Mutating an antibody Fv against Legionella ArcB

The target is the aerobic respiration control sensor protein ArcB from Legionella, or possibly one domain of it. The site is a patch of loops and adjoining helices with both acidic and hydrophobic side chains.

Target sequence: MNKPYRILVVEDSQPAQVVAKQHLTDLDCVVDIAADGDSAIEKCNTVPYDVVLMDLGLYPGENGFEVAKLIKTKSIHNKNTPIIVLSIHSEAQFYEQAKDAYISGFISKPFTRFEATEVVNFIGGDSFKSAI

Starting Fv: VH: QVQLVQSGAEVKKPGSSVKVSCKASGYTSNSKLASWVRQAPGQGLEWIGGIRIKLDYPNYNAKFQGRVTITVDKSTTTAYMELSSLRSEDTAVYFCARLIKKEDGEFEDVWGQGTTVTVSS VL: DIQMTQSPSSLSASVGDRVTITCKASQSVLSSVAWYQQKPGKAPKFLIYAASKRASGVPDRFSGSGSGTDFTLTISSLQPEDFATYFCQQLFSPPFTFGQGTKLEIK

This is the structural model for those sequences.
């Protein structure tokens, strides 16, 4: 019996949280939500995830790259967990920051069932189109 | 209502260290980040670093490369910024600041009054 | 480091004037830009965050716009208390750099 994938969604917008959770739950994932970087880091300190979906714009003075770097450098449970950035911008303009923060790839917003399916396929061994 | 009160002005010699305190009063549970910013005479603003208060995770401007330490003492609600190996170009007013999230989701800032540090030989 | 370039460096205006100050980032910062007002001898004061959202208690004559690299602060009808220096700051990637400032003087 396969264990469901466990996914952390880091997103400060409640409507966006609800949409992402619904699409991933419809694909049999277990979804945790973090509304900010501190919550994401705390959850990653205690729960192993199969992937972290990271919104780039969070609390003022905080971005998803910095949160991702903290997870990768501070978390025992998620040191090797892939982090995928959610962005409406081209990944090319953030390539150096993403590389420094150990980002595995980018996925576009808005987050639809198509994007949720790409996430599930990525966990299953496929590459993202914008993999790093 | 949150207020930040900083320690008093200091005159230092090159090569010495300074530690500026920033005591918070009032309700601070909606404040996650504390920041330090300086302003040299007649100049603009420069971000020194900050700290994630709950996690106790500092972040520094690489310009200060190993000369700055930012800490927080949660029991006294006081943040500290220590700058070592002082140089004349470190002469500035040093500010602490916190970002407060209000109930309606809007943000406001709170700043300390500033601490003048003068480095002269 | 991301550079923030403000223009103009100074300007003179009269009470009631509309004023526009711009800020350009050397690379995209999304909408993670704040604007501050600073009066002589005082700490800066948060006016705008996330490029366009007013901070709590800031009058509606202050507005911000832009995303990516180009950002604007507008004061729609200057009041006597608005004569100050204004700074932009990117809050996207450390170090969180400020623009060099725009001094707004009474004409």
């Amino acid at each position: 019996m396969n264990k469901p994938y466990r996914i952390l969604v880091v997103e400060d917008s409640q409507p966006a949280q609800v949409v992402a959770k619904q699409h991933l739950t419809d694909l049999d994932c277990v979804v945790d939500i973090a509304a900010d970087g501190d919550s994401a880091i705390e959850k990653c300190n205690t729960v192993p995830y199969d992937v972290v979906l990271m919104d780039l714009g969070l609390y003022p003075g905080e971005n998803g790259f910095e949160v991702a770097k903290l997870i990768k450098t501070k978390s025992i449970h998620n040191k090797n967990t892939p982090i995928i950035v959610l962005s409406i911008h081209s990944e090319a303009q953030f390539y150096e920051q993403a590389k420094d923060a150990y980002i595995s790839g980018f996925i576009s917003k808005p987050f639809t069932r198509f994007e949720a399916t790409e996430v599930v396929n990525f966990i299953g061994g496929d590459s993202f189109k914008s993999a790093i | 209502q949150v207020q930040l009160v900083q320690s008093g002005a200091e005159v230092k010699k090159p090569g010495s260290s300074v530690k500026v305190s920033c005591k918070a009063s009032g309700y601070t549970s909606n404040s996650k980040l504390a920041s330090w910013v300086r302003q040299a005479p007649g100049q603009g603003l420069e971000w020194i670093g900050g700290i994630r208060i709950k996690l106790d995770y500092p972040n520094y401007n690489a310009k200060f490369q190993g000369r700055v330490t930012i800490t927080v003492d949660k029991s006294t609600t006081t943040a500290y910024m220590e700058l070592s190996s002082l140089r004349s170009e470190d002469t500035a007013v040093y500010f602490c600041a916190r970002l407060i999230k209000k109930e309606d989701g809007e943000f406001e800032d709170v700043w300390g009054q500033g601490t003048t540090v003068t480095v002269s030989s | 480091d991301i550079q923030m370039t403000q223009s103009p460096s100074s300007l003179s205006a009269s009470v009631g004037d509309r004023v526009t100050i711009t800020c350009k980032a050397s690379q995209s910062v999304l909408s993670s830009v704040a604007w501050y007002q600073q009066k002589p001898g005082k700490a800066p004061k948060f006016l705008i965050y996330a490029a366009s959202k007013r901070a709590s208690g800031v009058p509606d004559r202050f507005s911000g716009s832009g995303s990516g690299t180009d950002f604007t602060l507008t004061i729609s009808s200057l009041q006597p208390e608005d004569f100050a220096t204004y700074f932009c700051q990117q809050l996207f990637s450390p170090p969180f750099t400020f623009g060099q400032g725009t001094k707004l003087e009474i004409k």

Binder residues carry H: or L: for the heavy or light chain, and target residues have no prefix. Numbering is sequential along each chain rather than by an antibody scheme. All structures and binding outcomes here are predictions from modelling, not measurements. Each step mutates the reference, the best design so far, which at first is the starting Fv.

Step 1. H:R52F/H:F107Y. H:R52 forms salt bridges with D38 and E62 and touches L70, while H:F107 rests against Y59 and P60. Predicted affinity for this variant drops sharply. The model cannot place it reliably, so there are no new contacts to read. Losing a positive charge between two acidic residues is a plausible cause, though neither mutation is tested alone.

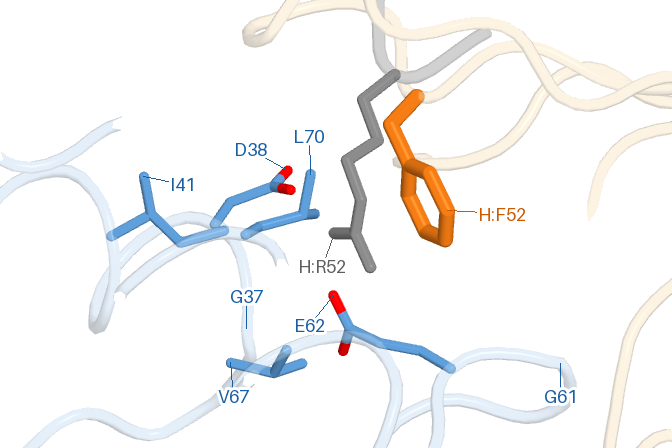
H:R52F near D38, E62 and L70, with the old side chain in gray, the new one in orange and target residues in blue. In every panel, a dashed line is a polar contact in that particular model; the text counts only contacts that most of the models share.

Step 2. H:R52Y/H:Y57W. The same salt-bridging arginine is replaced, along with H:Y57, which touches K74. When introduced into this binder, the pair is predicted to impair binding severely. Again no dependable complex emerges. Both steps put a neutral ring at H:52, which suggests that this acidic spot prefers a cation.

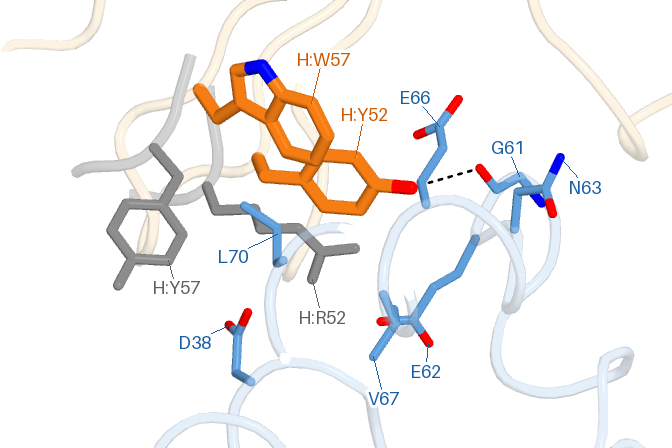
H:R52Y/H:Y57W with D38, E62, E66 and L70.

Step 3. L:L91N/L:F92P. In CDR-L3, L:L91 touches G61, while L:F92 makes a backbone hydrogen bond to N63 and lies against N63, F65, F94 and Q97. My read of the prediction: probably a loss in affinity, so the starting Fv remains the reference. Both new residues bond to N63 through their backbones, but proline's packing is limited to F65. The extra polar contact may not repay the lost hydrophobic surface.

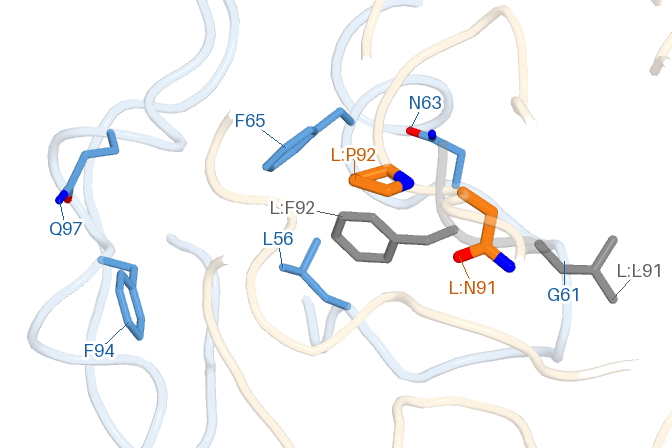
L:L91N/L:F92P with G61, N63, F65, F94 and Q97.

Step 4. H:R52K/L:S32Q. H:R52 pairs with D38 and E62, and L:S32 has no lasting target contact. What happens to computed binding is that it goes up, and this variant becomes the reference. H:K52 lies along E62 and hydrogen-bonds to the G61 backbone, while L:Q32 bonds to the backbone of L58 and Y59. L:L91 also gains a backbone hydrogen bond with G61. Lysine keeps the charge and glutamine reaches farther than serine, so together they probably hold this target loop better.

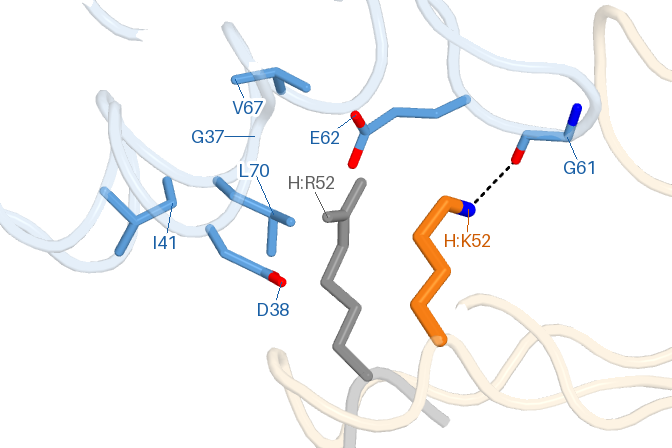
H:R52K with D38, G61, E62 and L70.

Step 5. H:P58I/H:F107Y. H:P58 makes no persistent contact, and H:F107 sits against Y59 and P60. Note on this pair: predicted binding goes up, and both mutations carry forward. H:I58 stays off the target, H:Y107 keeps the same partners, and L:Q32 loses its bond to L58, so the contacts do not explain the gain. Tolerance of H:F107Y here points to H:R52F as the likelier problem in step 1.

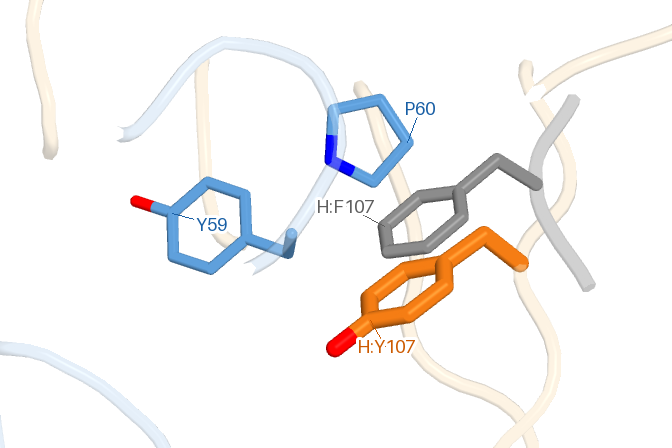
H:F107Y beside Y59 and P60.

Step 6. H:Y107H/L:S28D/L:F92Q. H:Y107 covers Y59 and P60, L:S28 grazes Q93 and F94, and L:F92 meets N63, F65 and F94. Predicted affinity for this variant falls steeply. Its placement on the target is uncertain. Exchanging two large aromatics for more polar residues and adding a charge near F94 could each contribute.

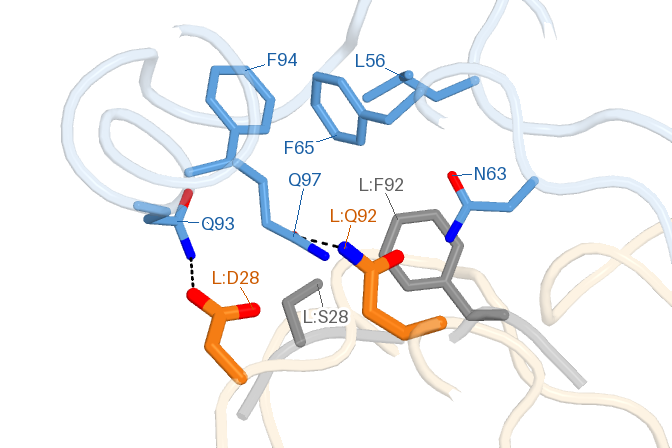
L:S28D/L:F92Q with N63, F65, Q93 and F94.

Step 7. L:S52N/L:S93F/L:P94S. L:S52 has no regular partner, L:S93 only brushes N63, and L:P94 touches E66. When introduced into this binder, the three improve modelled binding and join the reference. L:F93 settles against F65, F94 and Q97, taking over F65 from L:F92, while L:N52 and L:S94 make no stable contact. Burying a ring against two target phenylalanines is an attractive explanation, but this step does not isolate it.

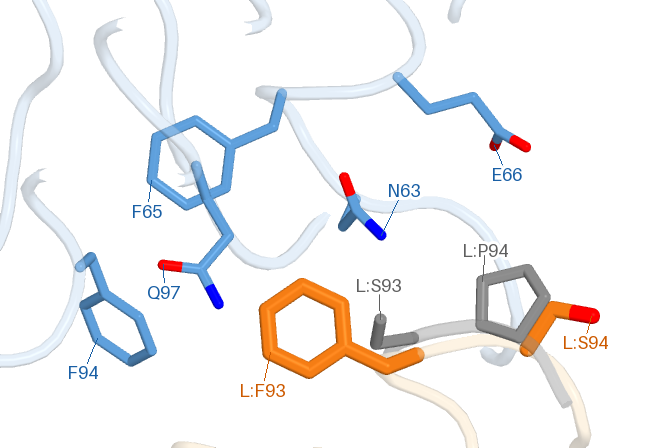
L:S93F/L:P94S with N63, F65, E66, F94 and Q97.

Step 8. H:L55K/L:S28L. H:L55 lies over G37 and D38, and L:S28 skims Q93 and F94. My read of the prediction: probably a large loss in affinity. H:K55 touches D38 without forming a salt bridge, and L:L28 meets F94 and makes a backbone hydrogen bond to Q97. Elsewhere, H:K54 loses D38, L:Y49 loses P60, and L:L91 loses its packing against G61. These scattered losses suggest a shift of the Fv that outweighs the local gains.

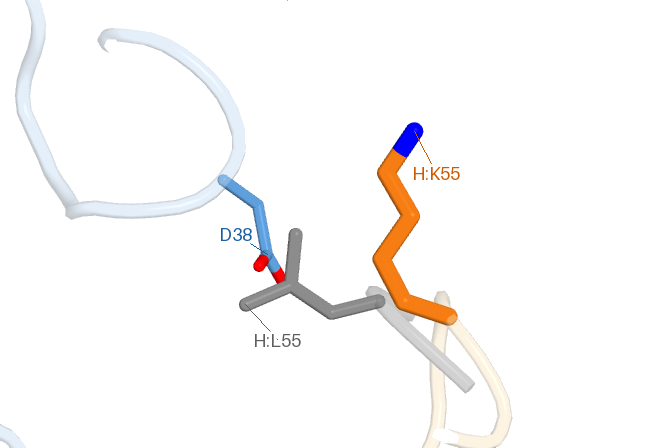
H:L55K beside D38, with the old binder laid onto the new pose.

Step 9. H:K52H/L:F92M/L:F93Q. H:K52 bonds to the G61 backbone, touches E62 and now forms a salt bridge with E66. L:F92 contacts L56, N63 and F94, and L:F93 contacts F65, F94 and Q97. What happens to predicted binding is that it goes far down. No trustworthy pose results. Histidine is shorter than lysine and mostly neutral, and both phenyl rings are gone, so polar and hydrophobic anchors probably weaken together.

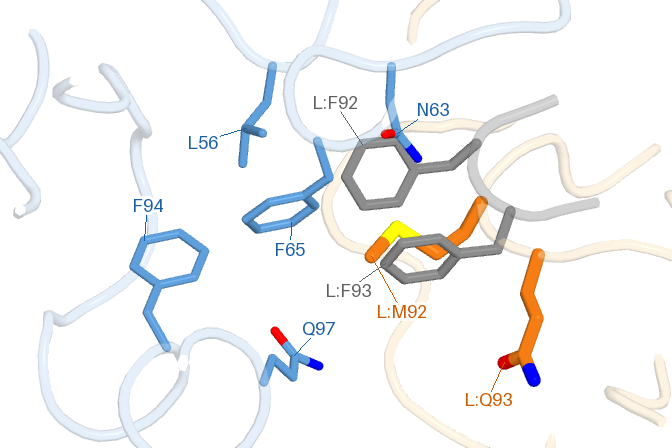
L:F92M/L:F93Q with L56, N63, F65, F94 and Q97.

Step 10. H:Y57K/L:L30S. H:Y57 leans on E66 and L70, and L:L30 on L56, H89 and F94. Note on this pair: computed binding stays about where it was, and the reference is unchanged. H:K57 keeps only E66, and L:S30 just grazes H89 and F94. Either the lost packing matters little, or a positive charge near E66 offsets it.

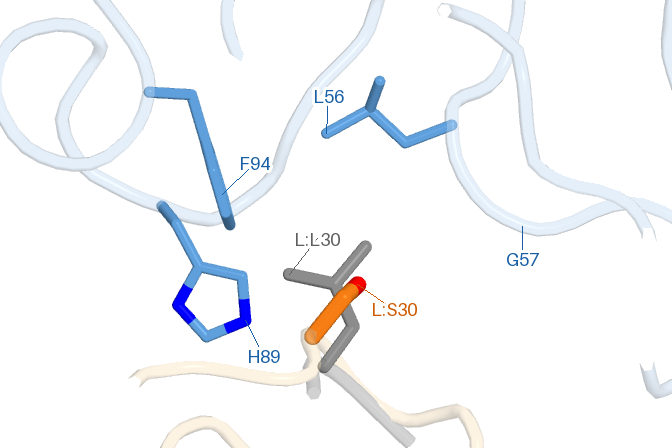
L:L30S with L56, G57, H89 and F94.

Step 11. H:Y107Q/L:L30Y. In the current reference, H:Y107 hydrogen-bonds to D12 as well as covering Y59 and P60, and L:L30 touches L56, H89 and F94. Predicted affinity for this variant goes down greatly. L:Y30 adds contacts with G57, S87 and I88, including a hydrogen bond to the I88 backbone. However, H:Q107 hardly reaches Y59 and P60, and both H:L99 and L:Q32 lose their hold on Y59. The added contacts apparently cannot replace the grip on that loop.

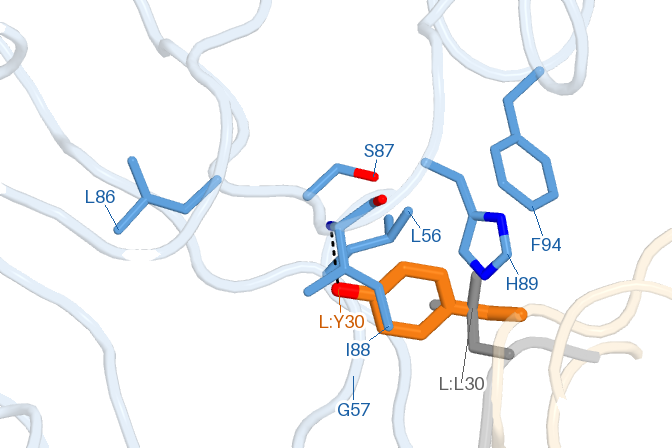
L:L30Y with L56, G57, S87, I88, H89 and F94.

Step 12. L:L30R/L:Q32G. L:L30 sits among L56, H89 and F94, and L:Q32 again bonds to the backbone of both L58 and Y59 in this reference. When introduced into this binder, the pair is expected to impair binding badly. L:R30 keeps L56 and F94 but comes close to the positively charged K109, and L:G32 has no side chain to reach the loop. Repulsion and lost hydrogen bonds are both likely costs.

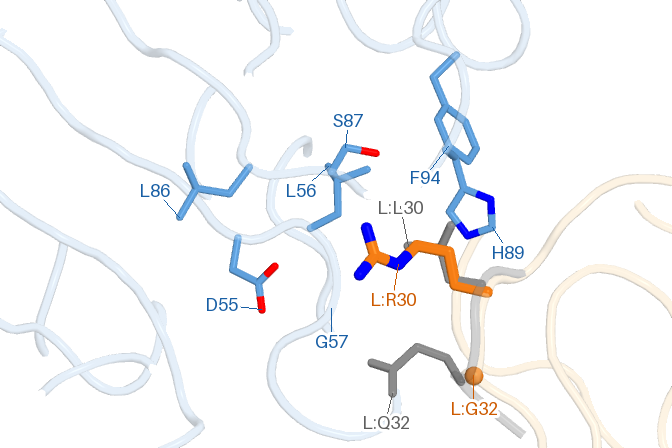
L:L30R/L:Q32G with L56, G57, H89 and F94.

Step 13. H:K54H/L:L30F. H:K54 rests against D38, and L:L30 against L56, H89 and F94. My read of the prediction: probably a large loss in affinity. The model finds no convincing placement, so the cause is unclear. A rigid ring may crowd the leucine's site, or the acidic surface may miss the lysine.

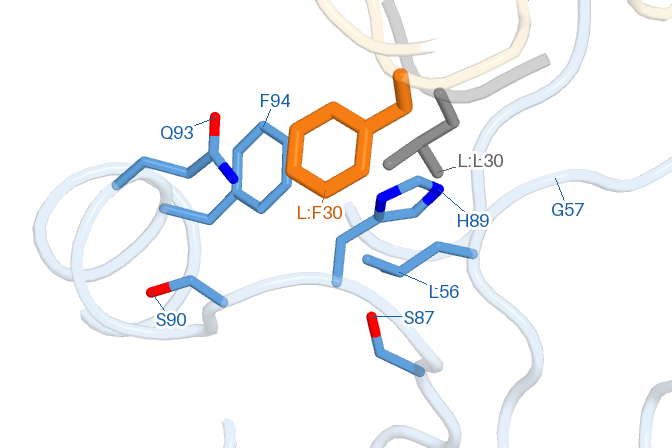
L:L30F with L56, H89 and F94, with the variant laid onto the earlier design's pose.

Step 14. H:L99I/L:L30V/L:F93M. H:L99 touches Y59 and P60, L:L30 touches L56, H89 and F94, and L:F93 touches F65, F94 and Q97. What happens to modelled binding is that it goes down. H:I99 retains only P60, L:V30 only L56, and L:M93 only Q97. All remain hydrophobic yet lose their aromatic partners, which suggests that shape and reach matter too.

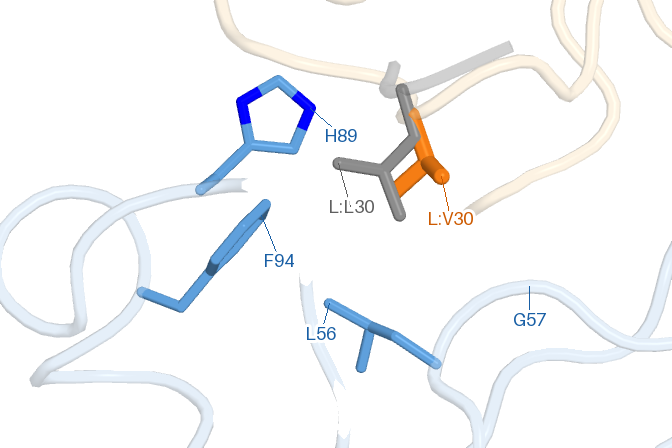
L:L30V with L56, G57, H89 and F94.

The best design is the reference from step 7, carrying H:R52K/H:P58I/H:F107Y and L:S32Q/L:S52N/L:S93F/L:P94S. It is predicted to bind far better than the start, and its interface is modelled with confidence.

Final Fv: VH: QVQLVQSGAEVKKPGSSVKVSCKASGYTSNSKLASWVRQAPGQGLEWIGGIKIKLDYINYNAKFQGRVTITVDKSTTTAYMELSSLRSEDTAVYFCARLIKKEDGEYEDVWGQGTTVTVSS VL: DIQMTQSPSSLSASVGDRVTITCKASQSVLSQVAWYQQKPGKAPKFLIYAANKRASGVPDRFSGSGSGTDFTLTISSLQPEDFATYFCQQLFFSPFTFGQGTKLEIK

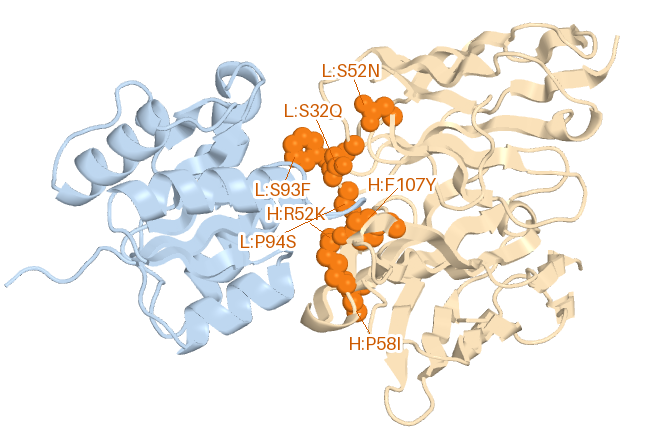
The final complex, with the target in pale blue, the binder in pale orange and side chains that differ from the start as orange spheres.

The predictions favor a binder that surrounds the target loop from L58 to G61. H:L99, H:Y107, L:Y49, L:L91 and L:F96 supply aliphatic and aromatic packing, while the long polar side chains of L:Q32 and H:K52 bond to its backbone. They also favor phenylalanines at L:92 and L:93 against the L56, F65 and F94 patch, and positive charges that can pair with acids: H:K52 with E66, H:K32 with D36 and H:K101 with D12. Leucine suits L:30, although serine is tolerated alongside H:Y57K.

The predictions disfavor variants with a ring at H:52, histidine or glutamine at H:107, an aromatic or arginine at L:30, glycine at L:32, or a non-aromatic replacement for L:F92 or L:F93. Every step changes several residues, so these preferences for individual positions remain inferences.